# Shaping a minibinder against a HicB-like antitoxin

The binder covers a surface where the target's β-strands meet an α-helix. Acidic side chains border a stretch of small and nonpolar residues with exposed backbone. The target is a HicB-like antitoxin domain-containing protein from the Terrabacteria group, and the 94-residue binder meets it with two helices.

Target sequence: MMKWRVVLEADAETGDWSVWCPELPGCVSAGETEEEALENIREAIALYLEPDPIELKSGAILREVSVG

Starting binder: GISREEFLEIAERRARRLVRAIEEKTDYKIDLEFVDDDEDSYLEFVIIDENGFEEESAINLDPFDDEDDFKVALQRFMTYFVRSFKKAEKRAAQ

All structures and outcomes here are computed predictions about the interface, not measurements. Each variant is built from and compared with the reference, the best design so far. Replacements are always in the binder, and the partners they contact belong to the target.

## 1. Val72→Ile/Thr79→Ile/Lys86→Arg

In binder helix 2, Val72 grazes target Glu43, Thr79 rests on Leu47, and Lys86 hydrogen-bonds to the Pro25 backbone. After these replacements, the binder is predicted to hold the target far more tightly, and it becomes the reference.

Ile79 contacts target Ala44, Leu47 and Tyr48, while Ile72 and Arg86 touch only lightly. Covering this nonpolar patch probably helps, although no replacement is tested alone.

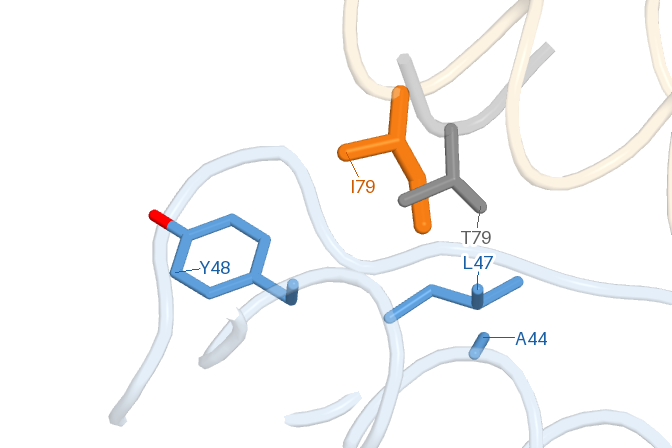
Thr79→Ile beside target Ala44, Leu47 and Tyr48, with the old side chain gray, the new one orange and target residues blue. Dashes in these pictures mark polar contacts in a single prediction; only those that persist from model to model count as bonds in the text.

## 2. Leu18→His/Ile22→His/Arg83→Tyr

In helix 1, Leu18 and Ile22 lie against target Ser29 and Val28. In helix 2, Arg83 bonds to the Tyr48 backbone and pairs with Asp52. The predicted effect on affinity is strongly detrimental.

No reliable binding arrangement emerges. Polar histidines may suit the strand poorly, and tyrosine cannot form arginine's salt bridge.

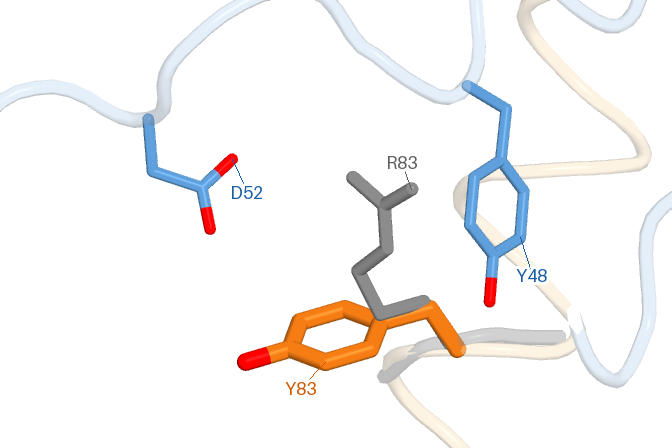
Arg83→Tyr near target Tyr48 and Asp52, with the variant laid onto the earlier pose.

## 3. Lys25→Pro/Arg83→Lys/Arg86→Val

Lys25, in helix 1, lies on target Trp20 and Val28; Arg83 holds Tyr48 and Asp52, and Arg86 brushes Pro25 and Gly26. Much weaker binding is computed.

Pro25 of the binder keeps only Trp20, Lys83 retains the backbone bond without the salt bridge, and Val86 loses contact. Proline, lacking an amide hydrogen, may also disturb the helix.

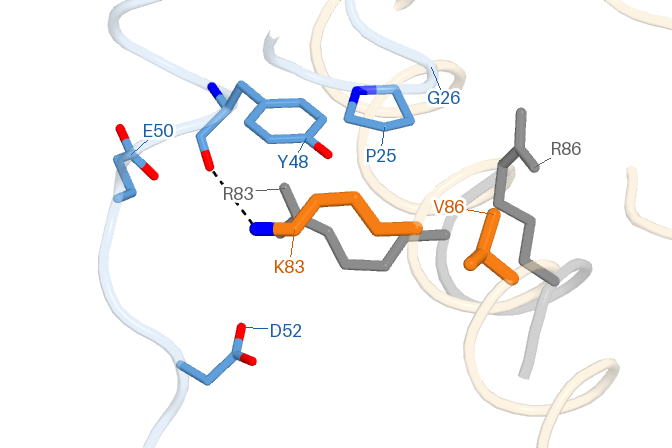
Arg83→Lys/Arg86→Val near target Pro25, Gly26, Tyr48 and Asp52.

## 4. Arg17→Glu/Arg20→Phe/Glu24→Tyr

Along helix 1, Arg17 pairs with target Asp16 and Glu32, Arg20 pairs with Asp11 and Glu13, and Glu24 bonds to Ser18. Binding is expected to decrease sharply relative to the reference.

The binder cannot be placed with confidence. Removing two positive charges and setting Glu17 opposite acidic residues plausibly turns attraction into repulsion.

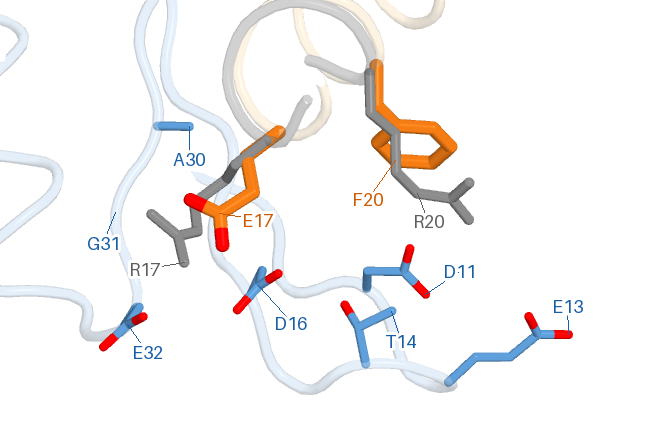
Arg17→Glu/Arg20→Phe with target Asp11, Glu13, Asp16 and Glu32.

## 5. Ala21→Phe/Arg83→Gln/Lys87→Asn

Ala21, in helix 1, sits against target Ser18. Arg83 holds Tyr48 and Asp52, which Lys87 just reaches. In this variant, the modelled association is far weaker than in the reference.

Phe21 touches target Asp11, Trp17, Ser18 and Ala30, but binder Arg17 loses some packing, suggesting that the ring crowds the interface. Gln83 merely leans on Tyr48, and Asn87 has no steady partner.

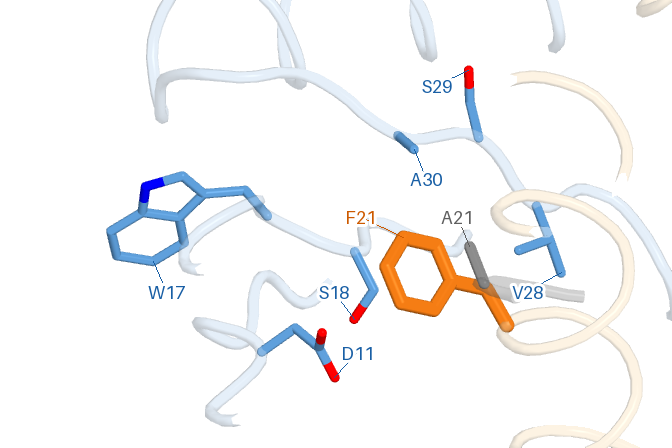
Ala21→Phe among target Asp11, Trp17, Ser18 and Ala30.

## 6. Arg17→Thr/Leu18→Ile/Arg83→Thr

Arg17 spans target Asp16 and Glu32, Leu18 meets Ser29, and Arg83 holds Tyr48 and Asp52. What follows from changing them is a large predicted impairment.

The binder shifts. Thr17 bonds to target Thr14 and Asp16, Ile18 makes faint contact, and Thr83 rests on Tyr48. The new hydrogen bonds apparently do not make up for the arginines' salt bridges.

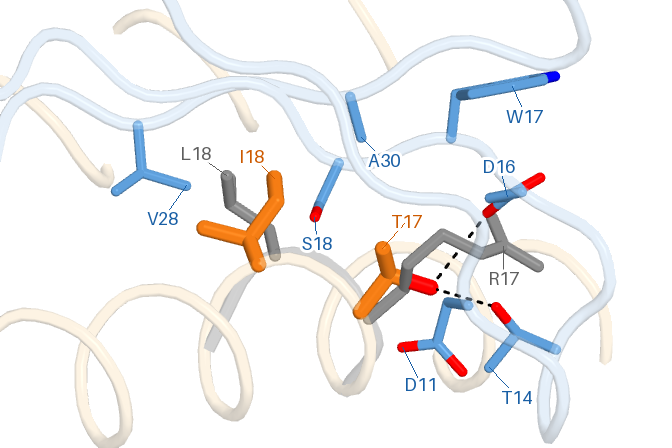
Arg17→Thr/Leu18→Ile near target Thr14, Asp16, Val28 and Ala30, with the old binder laid onto the new pose.

## 7. Glu24→Arg/Tyr80→Asn/Val82→Leu

Glu24 bonds to target Ser18 but lies near the like charges of Glu9 and Asp11. In helix 2, Tyr80 bonds to Glu50, and Val82 has no steady partner. The altered binder is predicted to grip more tightly and becomes the reference.

Arg24 forms salt bridges with Glu9 and Asp11, Asn80 loses contact, and Leu82 brushes Gly26. Charge reversal is the likeliest contributor, though it is not isolated.

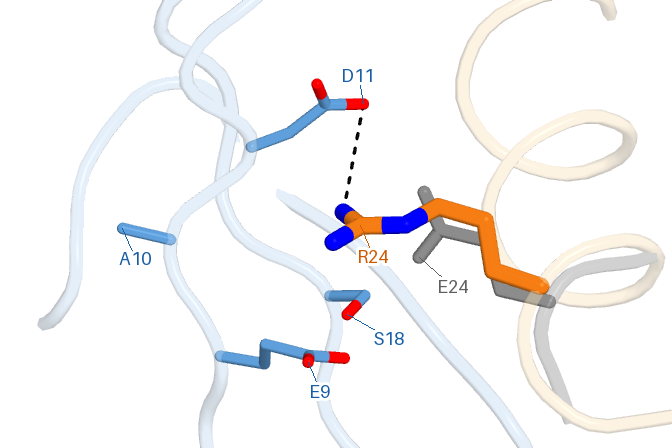
Glu24→Arg beside target Glu9, Asp11 and Ser18.

## 8. Arg20→His/Ala21→Val

Arg20 pairs with target Asp11 and Glu13, and Ala21 abuts Ser18. The expected effect on affinity is highly detrimental.

His20 makes only a hydrogen bond to Asp11. Val21 adds contact with Val28, while binder Arg17 and Arg24 lose some packing. Either the lost charge or valine's branched bulk could be responsible.

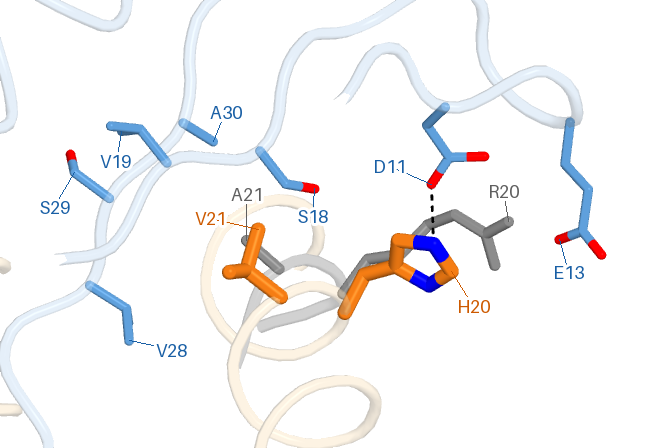
Arg20→His/Ala21→Val near target Asp11, Glu13, Ser18 and Val28.

## 9. Leu18→Met/Ile79→Thr

Leu18 touches target Ser29, and Ile79 covers Ala44, Leu47 and Tyr48. The calculation gives much weaker binding.

Met18 only skims the strand, and Thr79 keeps Leu47 alone. This reversion supports the value of a nonpolar side chain at 79, although methionine may share the blame.

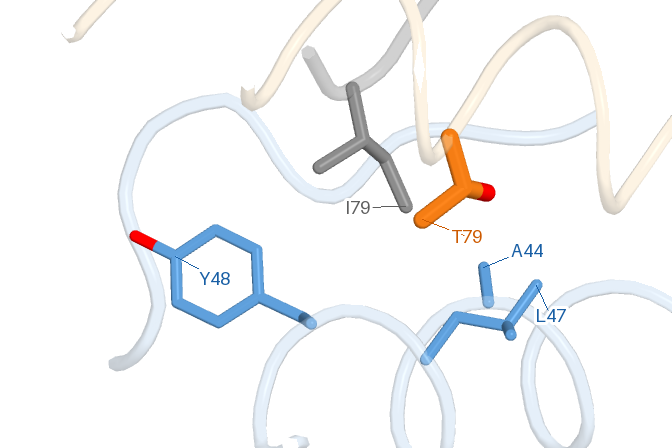
Ile79→Thr against target Ala44, Leu47 and Tyr48.

## 10. Arg17→Pro/Arg20→Lys/Lys71→Gln

Arg17 and Arg20 pair with the target's acidic edge, while Lys71, in helix 2, engages Asn40 and Glu43. Binding is expected to fall far below that of the reference.

Pro17 touches only Asp16, Lys20 keeps the Asp11 bridge, and Gln71 rests on Asn40. Proline probably costs both charge pairing and helix regularity.

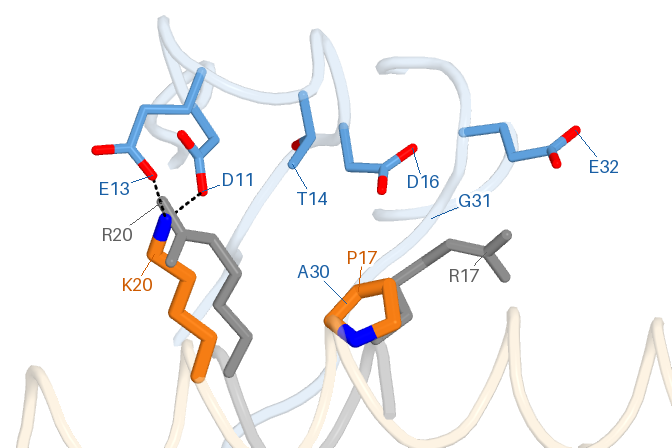
Arg17→Pro/Arg20→Lys near target Asp11, Glu13, Asp16 and Glu32.

## 11. Leu18→Ile/Arg20→Gly/Lys71→Leu

Leu18 meets target Ser29, Arg20 pairs with Asp11 and Glu13, and Lys71 engages Asn40 and Glu43. In this variant, the predicted attachment is much weaker.

No dependable complex is obtained. Two positive charges disappear, and flexible glycine may destabilize helix 1.

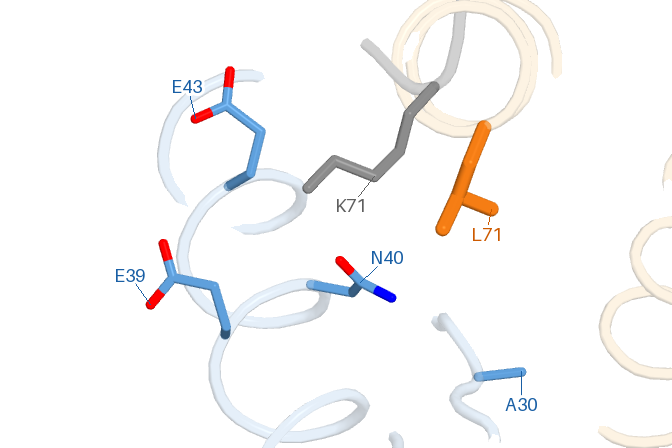
Lys71→Leu with target Glu39, Asn40 and Glu43.

## 12. Ile72→Leu/Arg83→Ile

Ile72 now rests on target Leu47, and Arg83 lies along Tyr48, bonding to its backbone. Replacing both brings a severe computed impairment.

Leu72 loses contact. Ile83 touches Leu47 and Tyr48, but its side chain cannot donate a hydrogen bond, suggesting that nonpolar contact alone is insufficient here.

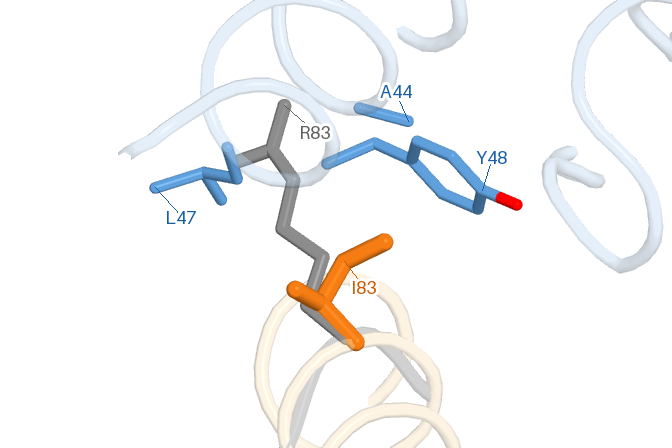
Arg83→Ile near target Ala44, Leu47 and Tyr48, with the old binder laid onto the new pose.

## 13. Arg17→Met/Leu18→Glu/Leu82→Ile

Arg17 bridges target Asp16 and Glu32, Leu18 meets Ser29, and Leu82 grazes Gly26. After the replacements, the modelled binder holds on far more loosely.

Met17 preserves much of the packing but neither salt bridge, Glu18 scarcely reaches the strand, and Ile82 settles on Gly26. A more negative helix probably suits this acidic target poorly.

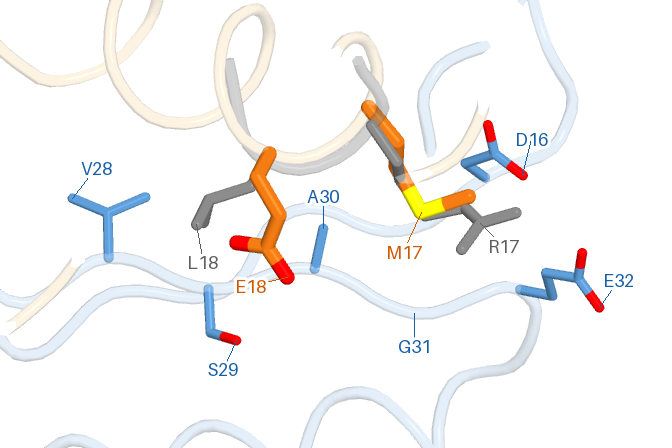
Arg17→Met/Leu18→Glu near target Asp16, Ser29, Ala30 and Glu32.

## 14. Leu18→Tyr/Lys25→Ala/Lys71→Gln

Leu18 touches target Ser29, Lys25 pairs with Glu9 and lies on Trp20, and Lys71 engages Asn40 and Glu43. No appreciable effect on affinity is expected, and the reference stays.

Tyr18 bonds to the Val28 backbone, Ala25 fits against Trp20 and Val28, and Gln71 touches only faintly. Gains on the strands may offset the lost salt bridges.

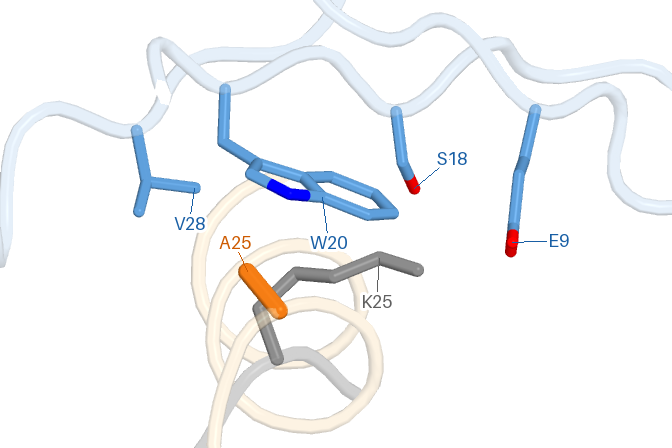
Lys25→Ala beside target Glu9, Trp20 and Val28.

## 15. Ile22→Met/Lys71→His/Arg83→Asn

Ile22 rests on target Val28, Lys71 engages Asn40 and Glu43, and Arg83 holds Tyr48. Computed binding is far weaker.

Met22 and His71 keep the same partners, although the Glu43 salt bridge becomes a hydrogen bond. Asn83 hardly reaches Tyr48, so its short length is a plausible cause.

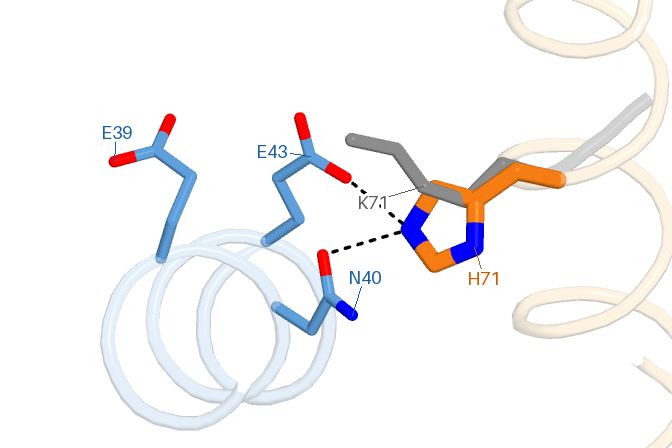
Lys71→His beside target Glu39, Asn40 and Glu43.

## 16. Arg20→His/Lys25→Ala

Arg20 pairs with target Asp11 and Glu13, while Lys25 contacts Glu9 and Trp20. Binding is expected to increase, and this variant becomes the reference.

His20 bonds to Asp11, and Ala25 nestles against Trp20 and Val28. Binder Arg24 also reaches Trp20, giving up Asp11. Closer packing around the tryptophan may outweigh the lost salt bridges. Because His20 is tolerated here, Val21 becomes the likelier problem in variant 8.

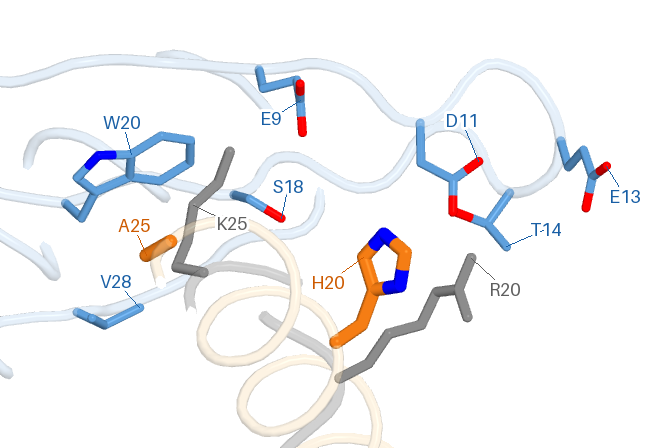
Arg20→His/Lys25→Ala near target Glu9, Asp11, Trp20 and Val28.

## 17. Ala25→Leu/Lys71→His/Leu82→Pro

Ala25 contacts target Trp20 and Val28, Lys71 engages Asn40 and Glu43, and Leu82 covers Gly26. In this variant, the predicted association is weaker than in the reference.

Leu25 and His71 retain their partners, though without the Glu43 salt bridge, and binder Arg24 leaves Trp20. Pro82 loses contact and may distort helix 2.

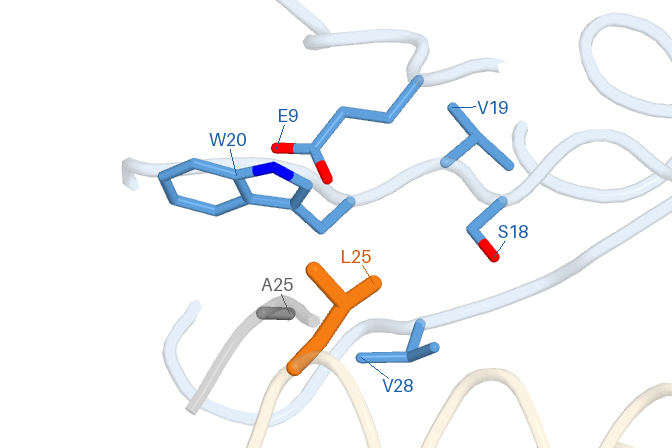
Ala25→Leu beside target Glu9, Trp20 and Val28.

## 18. Gln75→Trp/Ile79→Tyr/Arg86→Phe

Gln75, in helix 2, bonds to target Ser29 and the Val28 backbone. Ile79 covers Ala44, Leu47 and Tyr48, and Arg86 brushes Pro25. A large impairment is predicted to follow.

The binder's placement becomes uncertain. Large rings at 75 and 79 probably overfill the space and disrupt the hydrogen bonding.

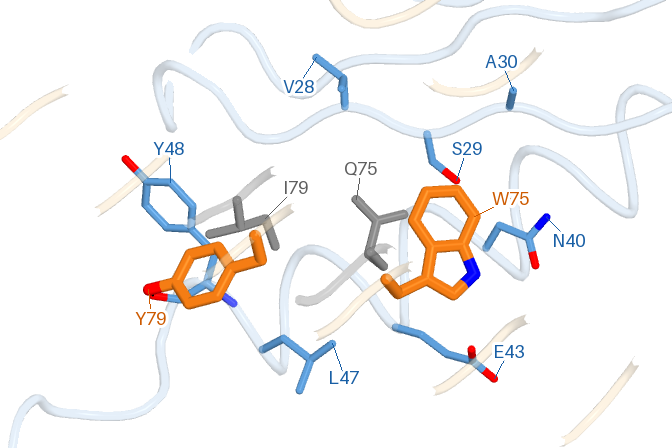
Gln75→Trp/Ile79→Tyr with target Val28, Ser29, Leu47 and Tyr48.

## 19. Ala21→Asp/Arg83→Gln/Arg86→Gln

Ala21 abuts target Ser18, Arg83 holds Tyr48, and Arg86 grazes Pro25. After these replacements, the binder is expected to hold on much more loosely.

No convincing arrangement is found. Burying aspartate near an acidic surface is probably costly, and losing Arg83 may add to the penalty.

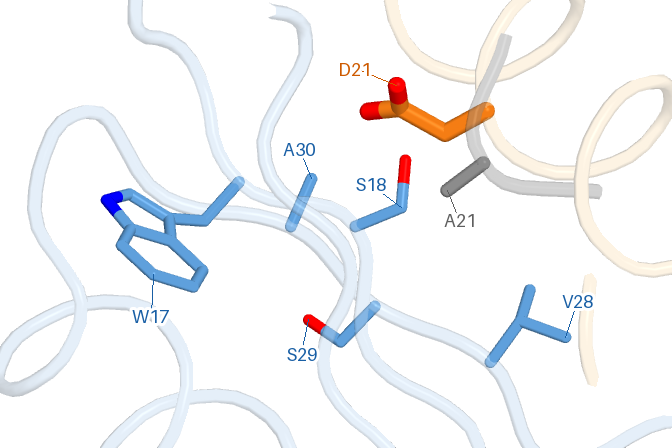
Ala21→Asp with target Ser18, Val28 and Ala30.

## What the target wants from a binder

The best design is variant 16, which also carries the replacements of variants 1 and 7. Its interface is modelled with confidence, and its predicted binding is far stronger than at the start.

Final binder: GISREEFLEIAERRARRLVHAIERATDYKIDLEFVDDDEDSYLEFVIIDENGFEEESAINLDPFDDEDDFKIALQRFMINFLRSFRKAEKRAAQ

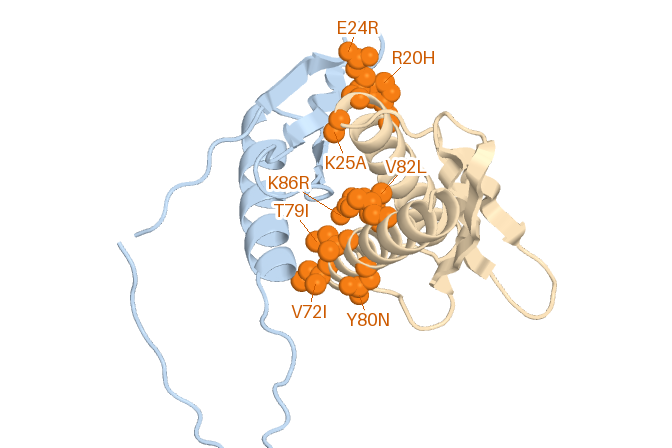
The final complex, with the target pale blue, the binder pale orange and side chains that differ from the start as orange spheres.

On binder helix 1, the predictions favor positive charge opposite the acidic edge: Arg17 for target Asp16 and Glu32, and Arg24 for Glu9. Position 20 can make do with a hydrogen-bonding histidine. Alanine suits positions 21 and 25, where the helix lies close to the strands, while Leu18 and Ile22 supply nonpolar contact.

On helix 2, they favor Gln75 bonding to target Val28 and Ser29, Ile79 covering Ala44, Leu47 and Tyr48, and Arg83 reaching the Tyr48 backbone. Every variant lacking Arg83 is predicted to bind far worse. Binder Lys71 and Leu82 add supporting contacts.

The predictions argue against bulk or negative charge at 21, loss of arginine at 17 or 83, large rings at 75 and 79, and proline within either helix. Because the replacements always come in groups, these preferences remain inferences about individual positions.